Mutating a minibinder against a DUF3168 domain-containing protein

The target is a DUF3168 domain-containing protein from Alphaproteobacteria, or possibly one domain of it: MIEPSLAFRTAIRTRLINDINVTALVSASSILAGSTRPANFPCIMLADVQTQFLGYAAGSQYQARVFVDAHIWAIENGEDTAKSIGFAVMNALRDIPNPEAFAIDELQKSSVRWMKDPDPTKDYTHGVLSLEAVIRWKE

The starting binder has 75 residues: DEELRRIADGFAEEYRKWQRRNGPDARMLRIFLSFQSFYLPIPVSPEDARDFEAYLRENGLEFSVDAYEEFLASR

In silico complex, binder last:
Amino acid sequence: MIEPSLAFRTAIRTRLINDINVTALVSASSILAGSTRPANFPCIMLADVQTQFLGYAAGSQYQARVFVDAHIWAIENGEDTAKSIGFAVMNALRDIPNPEAFAIDELQKSSVRWMKDPDPTKDYTHGVLSLEAVIRWKE
Amino acid sequence: DEELRRIADGFAEEYRKWQRRNGPDARMLRIFLSFQSFYLPIPVSPEDARDFEAYLRENGLEFSVDAYEEFLASR
């Protein structure tokens, strides 16, 4: 059994790489997990995973709130491209299959914020979509 | 590394501009901390962002990379 926030991030990535509308805009090889700054554009990076343990649930289960941020970078037609990617991501994540050994009870998506990235080496648009869920598993 | 810190403070400056128009907001603060996470290895959580917003307000401080590091060290 893997760590709950990592299971959540993996489920998100799997849904995104298999969604035709997302992959029409971002190559599956550019939808990554980690905290490494991107080398290819456009890209999605799933980062900032966090677990908040909520304690014991009924039926010998554990419960946690898990967090993942989806970072979007785009150069060509920057803001327009980033917003199109964000919309496709939000649509793809309307419903996520439960990860193995876990049940997702609640899934929330915050609005994406876009801005010109202050990195002077590239003319990026950088967006963040915050994702959180309540997730359960058995001991 | 100095360059990465300067870039991260660019996001803090953008939050300060946003805050002057909209008032403090811990959810928005968390989003700007999340932007920074690719430039500095600083943890981000909703609890930390909420507590940091309160820390800034209680101490009369503005968001900066230095202020967030000071906050994390103090908890």

The site is a strand surface carrying target D69, H71, W73, R113 and M115, bordered by loops that include R37 and D117 to P120. The binder meets it mainly with its first two helices. All structures and binding changes here are computed predictions, not lab measurements. Each variant is built on the running best and compared with it.

The first mutation is F to A at position 38, in binder helix 2. The ring lies against target S35, T36, R37, M45, A47, H71 and W73, and its backbone hydrogen bonds to R37. The variant ranks about the same and is not kept. Alanine touches only target W73, but binder F11 and Y39 now pack against target D117, and binder R21 no longer sits near the like-charged target R113. These changes may offset the lost packing.

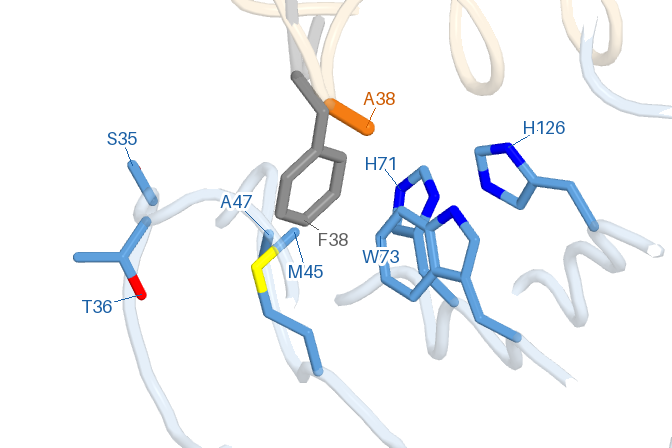
F to A at position 38, with the old side chain gray, the new one orange, and target residues including M45, H71 and W73 blue. Throughout, dashed lines are the polar contacts of just the one model drawn; only those that persist from model to model count as bonds in the text.

F to Y at position 38 adds a hydroxyl to that same ring. This is expected to reduce affinity. The model cannot place the binder with confidence, so poor accommodation of the hydroxyl is only a guess.

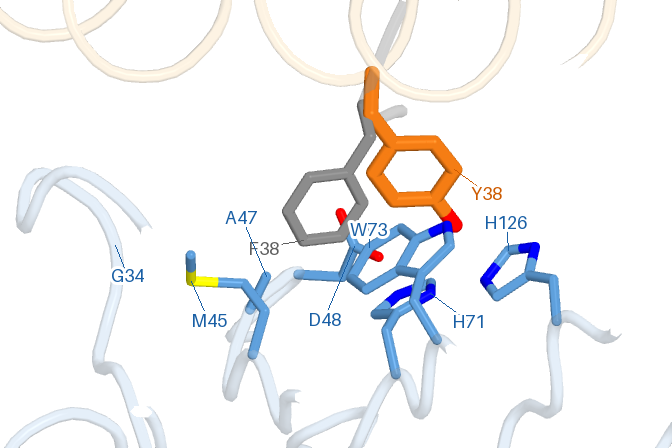
F to Y at position 38, near target M45, D48, H71 and W73.

In helix 1, I to H at position 7 replaces a side chain resting on target P118, D119 and P120. The variant ranks lower, with no reliable pose. A polar imidazole probably suits the proline rings less well than isoleucine does.

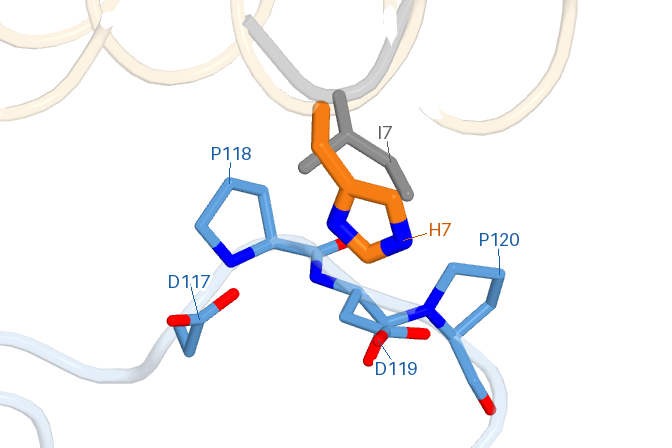
I to H at position 7, overlaid on the earlier pose beside target D117 to P120.

F to L at position 38 comes paired with P to A at position 46, changing the ring beside target W73 and the helix 3 proline on target F67. By the model, this variant is far less likely to bind. Its placement is uncertain, and although both mutations shrink a nonpolar contact residue, neither can be singled out.

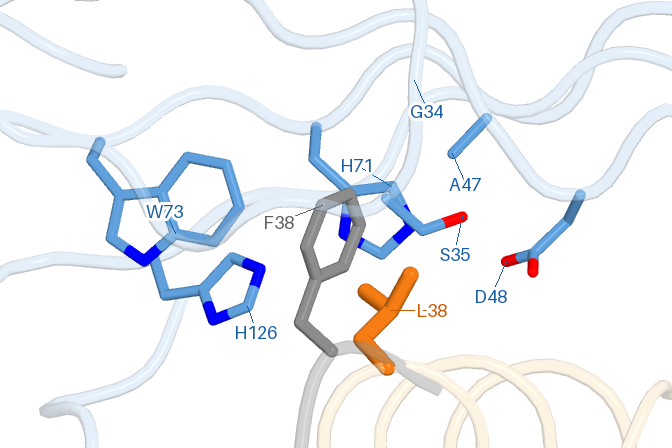
F to L at position 38, overlaid on the earlier pose near target A47, H71 and W73.

Q to M at position 36 and D to A at position 51 alter residues in helices 2 and 3 that have no consistent contact with the target. The pair is expected to enhance affinity and becomes the running best. Neither new residue makes a lasting contact, so the interface does not explain the gain. Both favor helices, and either might steady the binder's fold.

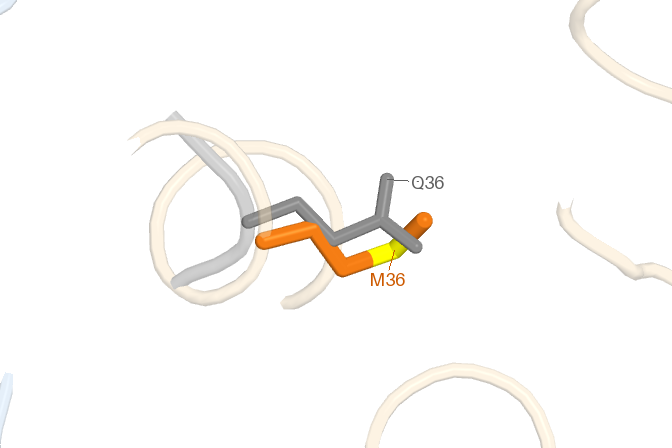
Q to M at position 36, with no target residue close enough to draw.

Next come E to V at position 14 and S to Q at position 34. The glutamate leans on target M115, while the serine hydrogen bonds to target D48, D69 and H71. The result ranks lower and has no dependable pose. Glutamine may be too long for the serine's polar niche, or valine may weaken helix 1.

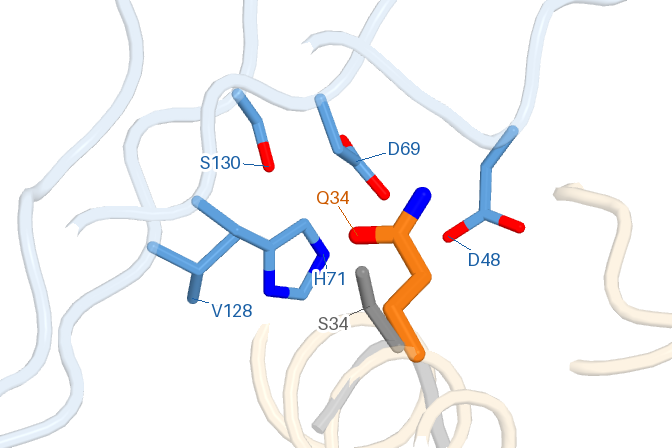
S to Q at position 34, overlaid on the earlier pose near target D48, D69 and H71.

R to H at position 30 replaces the helix 2 arginine that forms a salt bridge with target D69 and a hydrogen bond with target S130. Predicted affinity falls sharply. No clear binding mode emerges, but histidine is shorter and mostly neutral, so it probably cannot reproduce those interactions.

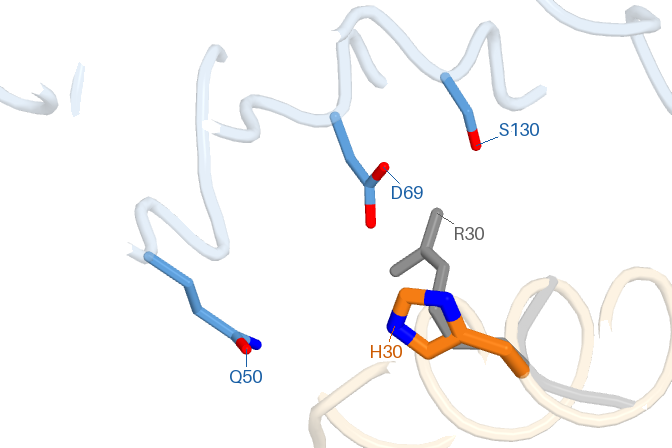
R to H at position 30, overlaid on the earlier pose beside target Q50, D69 and S130.

L to D at position 4 and R to N at position 30 change a leucine lying against target R37 and that same partner of target D69. This variant ranks far lower, without a trustworthy pose. Asparagine also lacks arginine's reach and charge, though the mutation at position 4 may contribute.

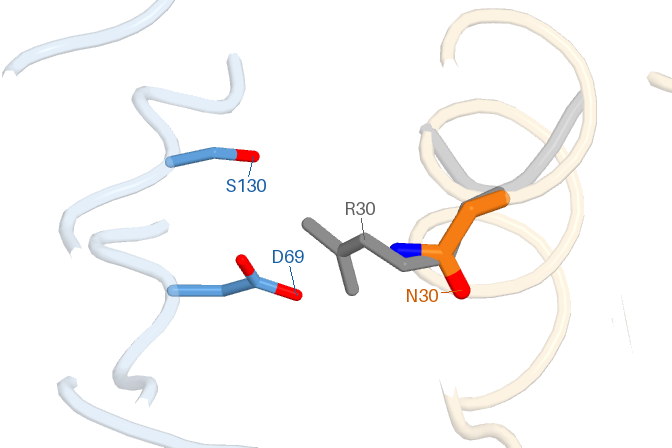
R to N at position 30, overlaid on the earlier pose beside target D69 and S130.

Another pair is I to L at position 7 and F to P at position 38, affecting the contact with target P118 and the patch around target W73. The model finds binding much less likely and cannot settle on a placement. Proline could distort helix 2, but its effect is not separated from leucine's.

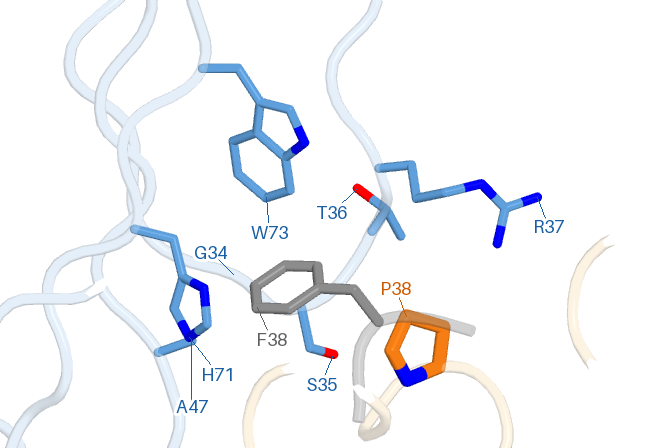
F to P at position 38, overlaid on the earlier pose near target R37, H71 and W73.

E to L at position 14 and P to D at position 46 replace residues touching target M115 and F67, respectively. Together they are expected to reduce affinity greatly. The new contacts are uncertain. A carboxylate would be a poor partner for the target's phenyl ring, and losing the glutamate may also matter.

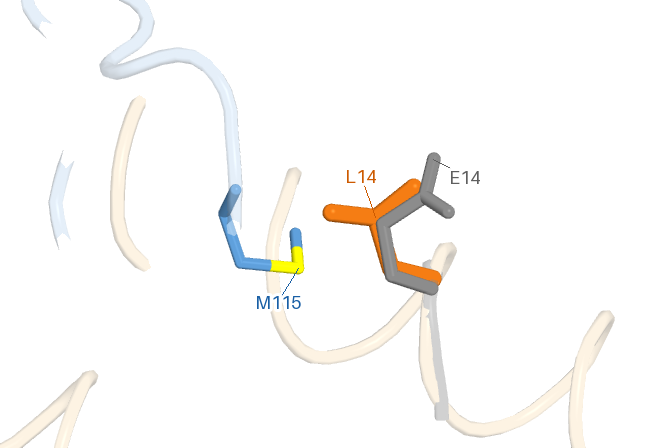
E to L at position 14, overlaid on the earlier pose beside target M115.

F to A at position 38 now returns in the binder carrying M36 and A51, where the ring still covers the patch that includes target R37, M45 and W73. It ranks far higher and becomes the running best. Alanine touches only target W73, while binder M28 gains packing against target R113 and binder Y39 hydrogen bonds to target W73. Binder R21 is no longer close to target R113, and binder S34 and S37 lose their hydrogen bonds to target D48. The smaller residue may let the helices settle differently. Since the same mutation was neutral earlier, its benefit appears to depend on one or both of the changes at positions 36 and 51.

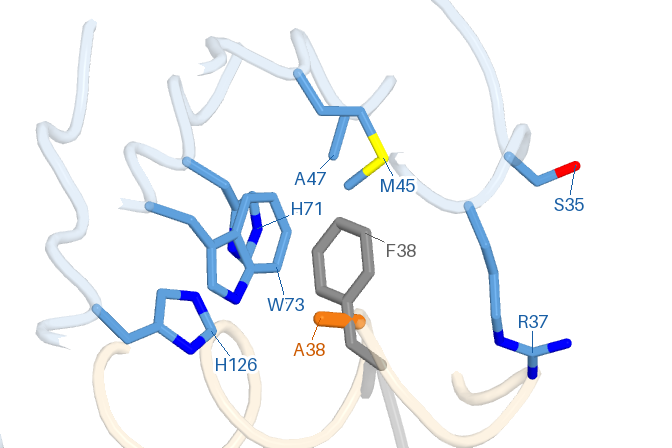
F to A at position 38, near target R37, M45, H71 and W73.

E to P at position 13 changes a helix 1 residue with no regular target partner. By the model, the variant is more likely to bind, and it is carried forward. Proline has no regular partner either, and the binder loses F11 packing against target D117 and the Y39 hydrogen bond to target W73. These contacts do not account for the gain, which is surprising for a residue that usually disrupts helices.

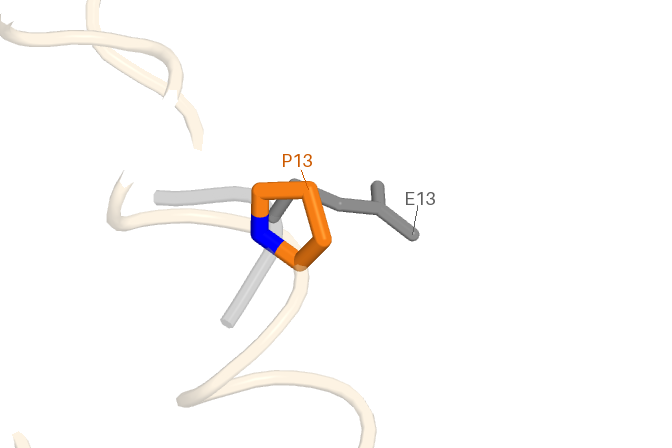
E to P at position 13, with no target residue near enough to show.

S to N at position 37 enlarges a helix 2 residue that only grazes target H71. The variant ranks much lower and cannot be positioned reliably. There may be too little room for an amide here.

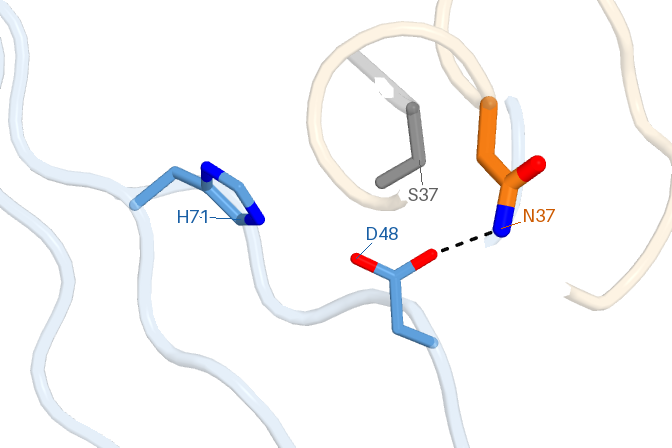
S to N at position 37, beside target D48 and H71.

G to P at position 10 is combined with F to M at position 35. The glycine just brushes target P118, whereas the phenylalanine sits on target R113, M115, H126, G127 and V128. A large reduction in affinity is expected. Proline packs against target P118, and methionine keeps the ring's partners except G127. Three other packing contacts disappear: binder I7 with target P118, binder F32 with target M115, and binder Y39 with target D117. Either a bent helix 1 or the loss of the flat ring could loosen the interface.

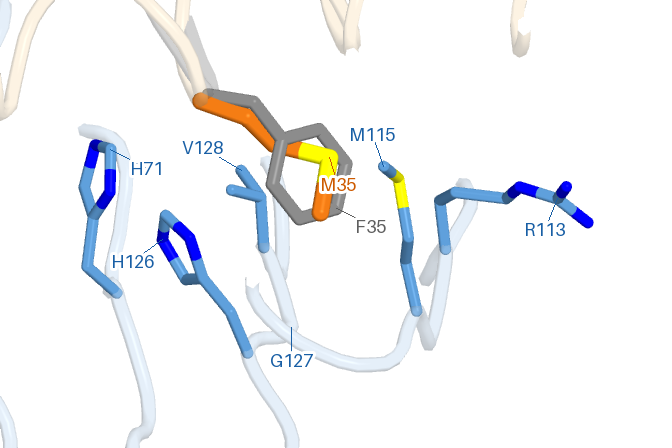
F to M at position 35, among target R113, M115, H126, G127 and V128.

E to F at position 14 changes the glutamate against target M115, this time alone. Binding becomes far less likely in the model, and no convincing pose is found. Every variant with a hydrophobic residue here has ranked lower, suggesting that glutamate's charge or polarity matters despite its nonpolar neighbor.

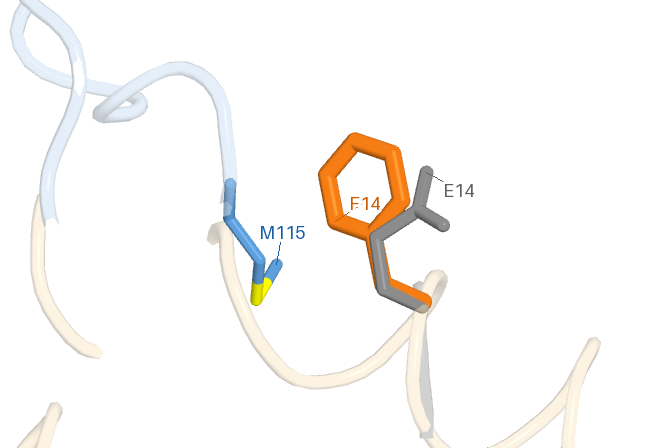
E to F at position 14, overlaid on the earlier pose beside target M115.

Y to M at position 39 and P to V at position 46 replace a tyrosine that packs against and hydrogen bonds to target D117, and the proline on target F67. The pair ranks far lower, with its placement unresolved. Methionine cannot supply the hydroxyl's hydrogen bond, but losing the proline could also be responsible.

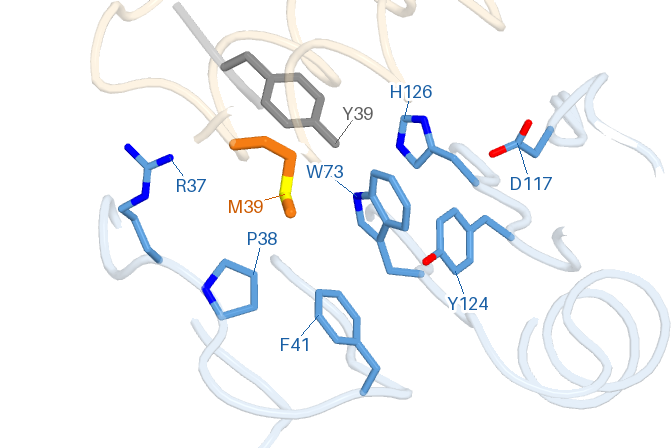
Y to M at position 39, near target R37, W73, D117 and Y124.

M to Y at position 28 alters a helix 2 residue in marginal contact with target R113. This is expected to reduce affinity substantially. With no secure pose, the contacts offer no explanation, though a rigid ring may fit less easily than flexible methionine.

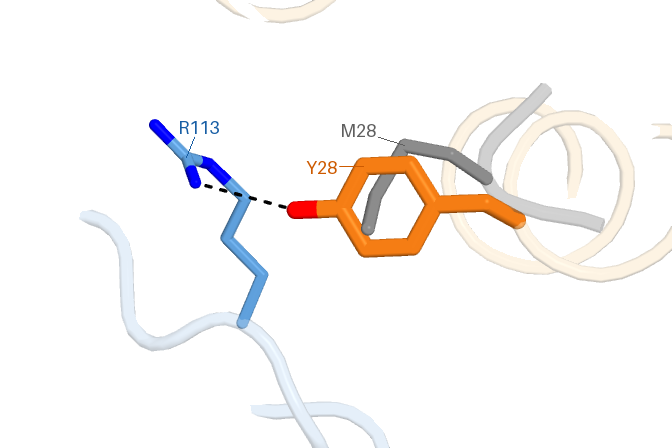
M to Y at position 28, beside target R113.

The overall best carries E to P at position 13, Q to M at position 36, F to A at position 38 and D to A at position 51. It ranks far higher than the start and has a confidently predicted interface.

Its sequence is: DEELRRIADGFAPEYRKWQRRNGPDARMLRIFLSFMSAYLPIPVSPEDARAFEAYLRENGLEFSVDAYEEFLASR

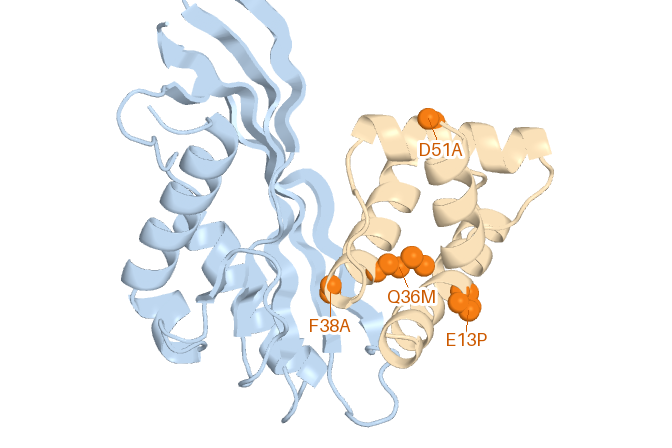
The final complex, with the target pale blue, the binder pale orange and the side chains that differ from the start as orange spheres.

For this target, the predictions favor a binder whose helix 2 combines polar anchors with nonpolar packing. Binder R30 supplies a long, positive side chain for target D69 and S130, binder S34 a small hydroxyl for target D69 and H71, and binder Y39 a hydrogen bond donor for target D117. Binder I31, F32 and F35 cover the surface around target R113 and M115. From helix 1, nonpolar I7 and F11 meet target P118 and polar E14 meets target M115, while binder P46 rests on target F67. Single mutations support keeping I7, E14 and R30; the case for the others rests on paired mutations or contacts alone.

The predictions also favor alanine at binder position 38, against target W73, once M36 and A51 are present, and proline at position 13. They argue against shortening binder R30, making position 14 hydrophobic, or introducing histidine at 7, asparagine at 37 or tyrosine at 28 or 38.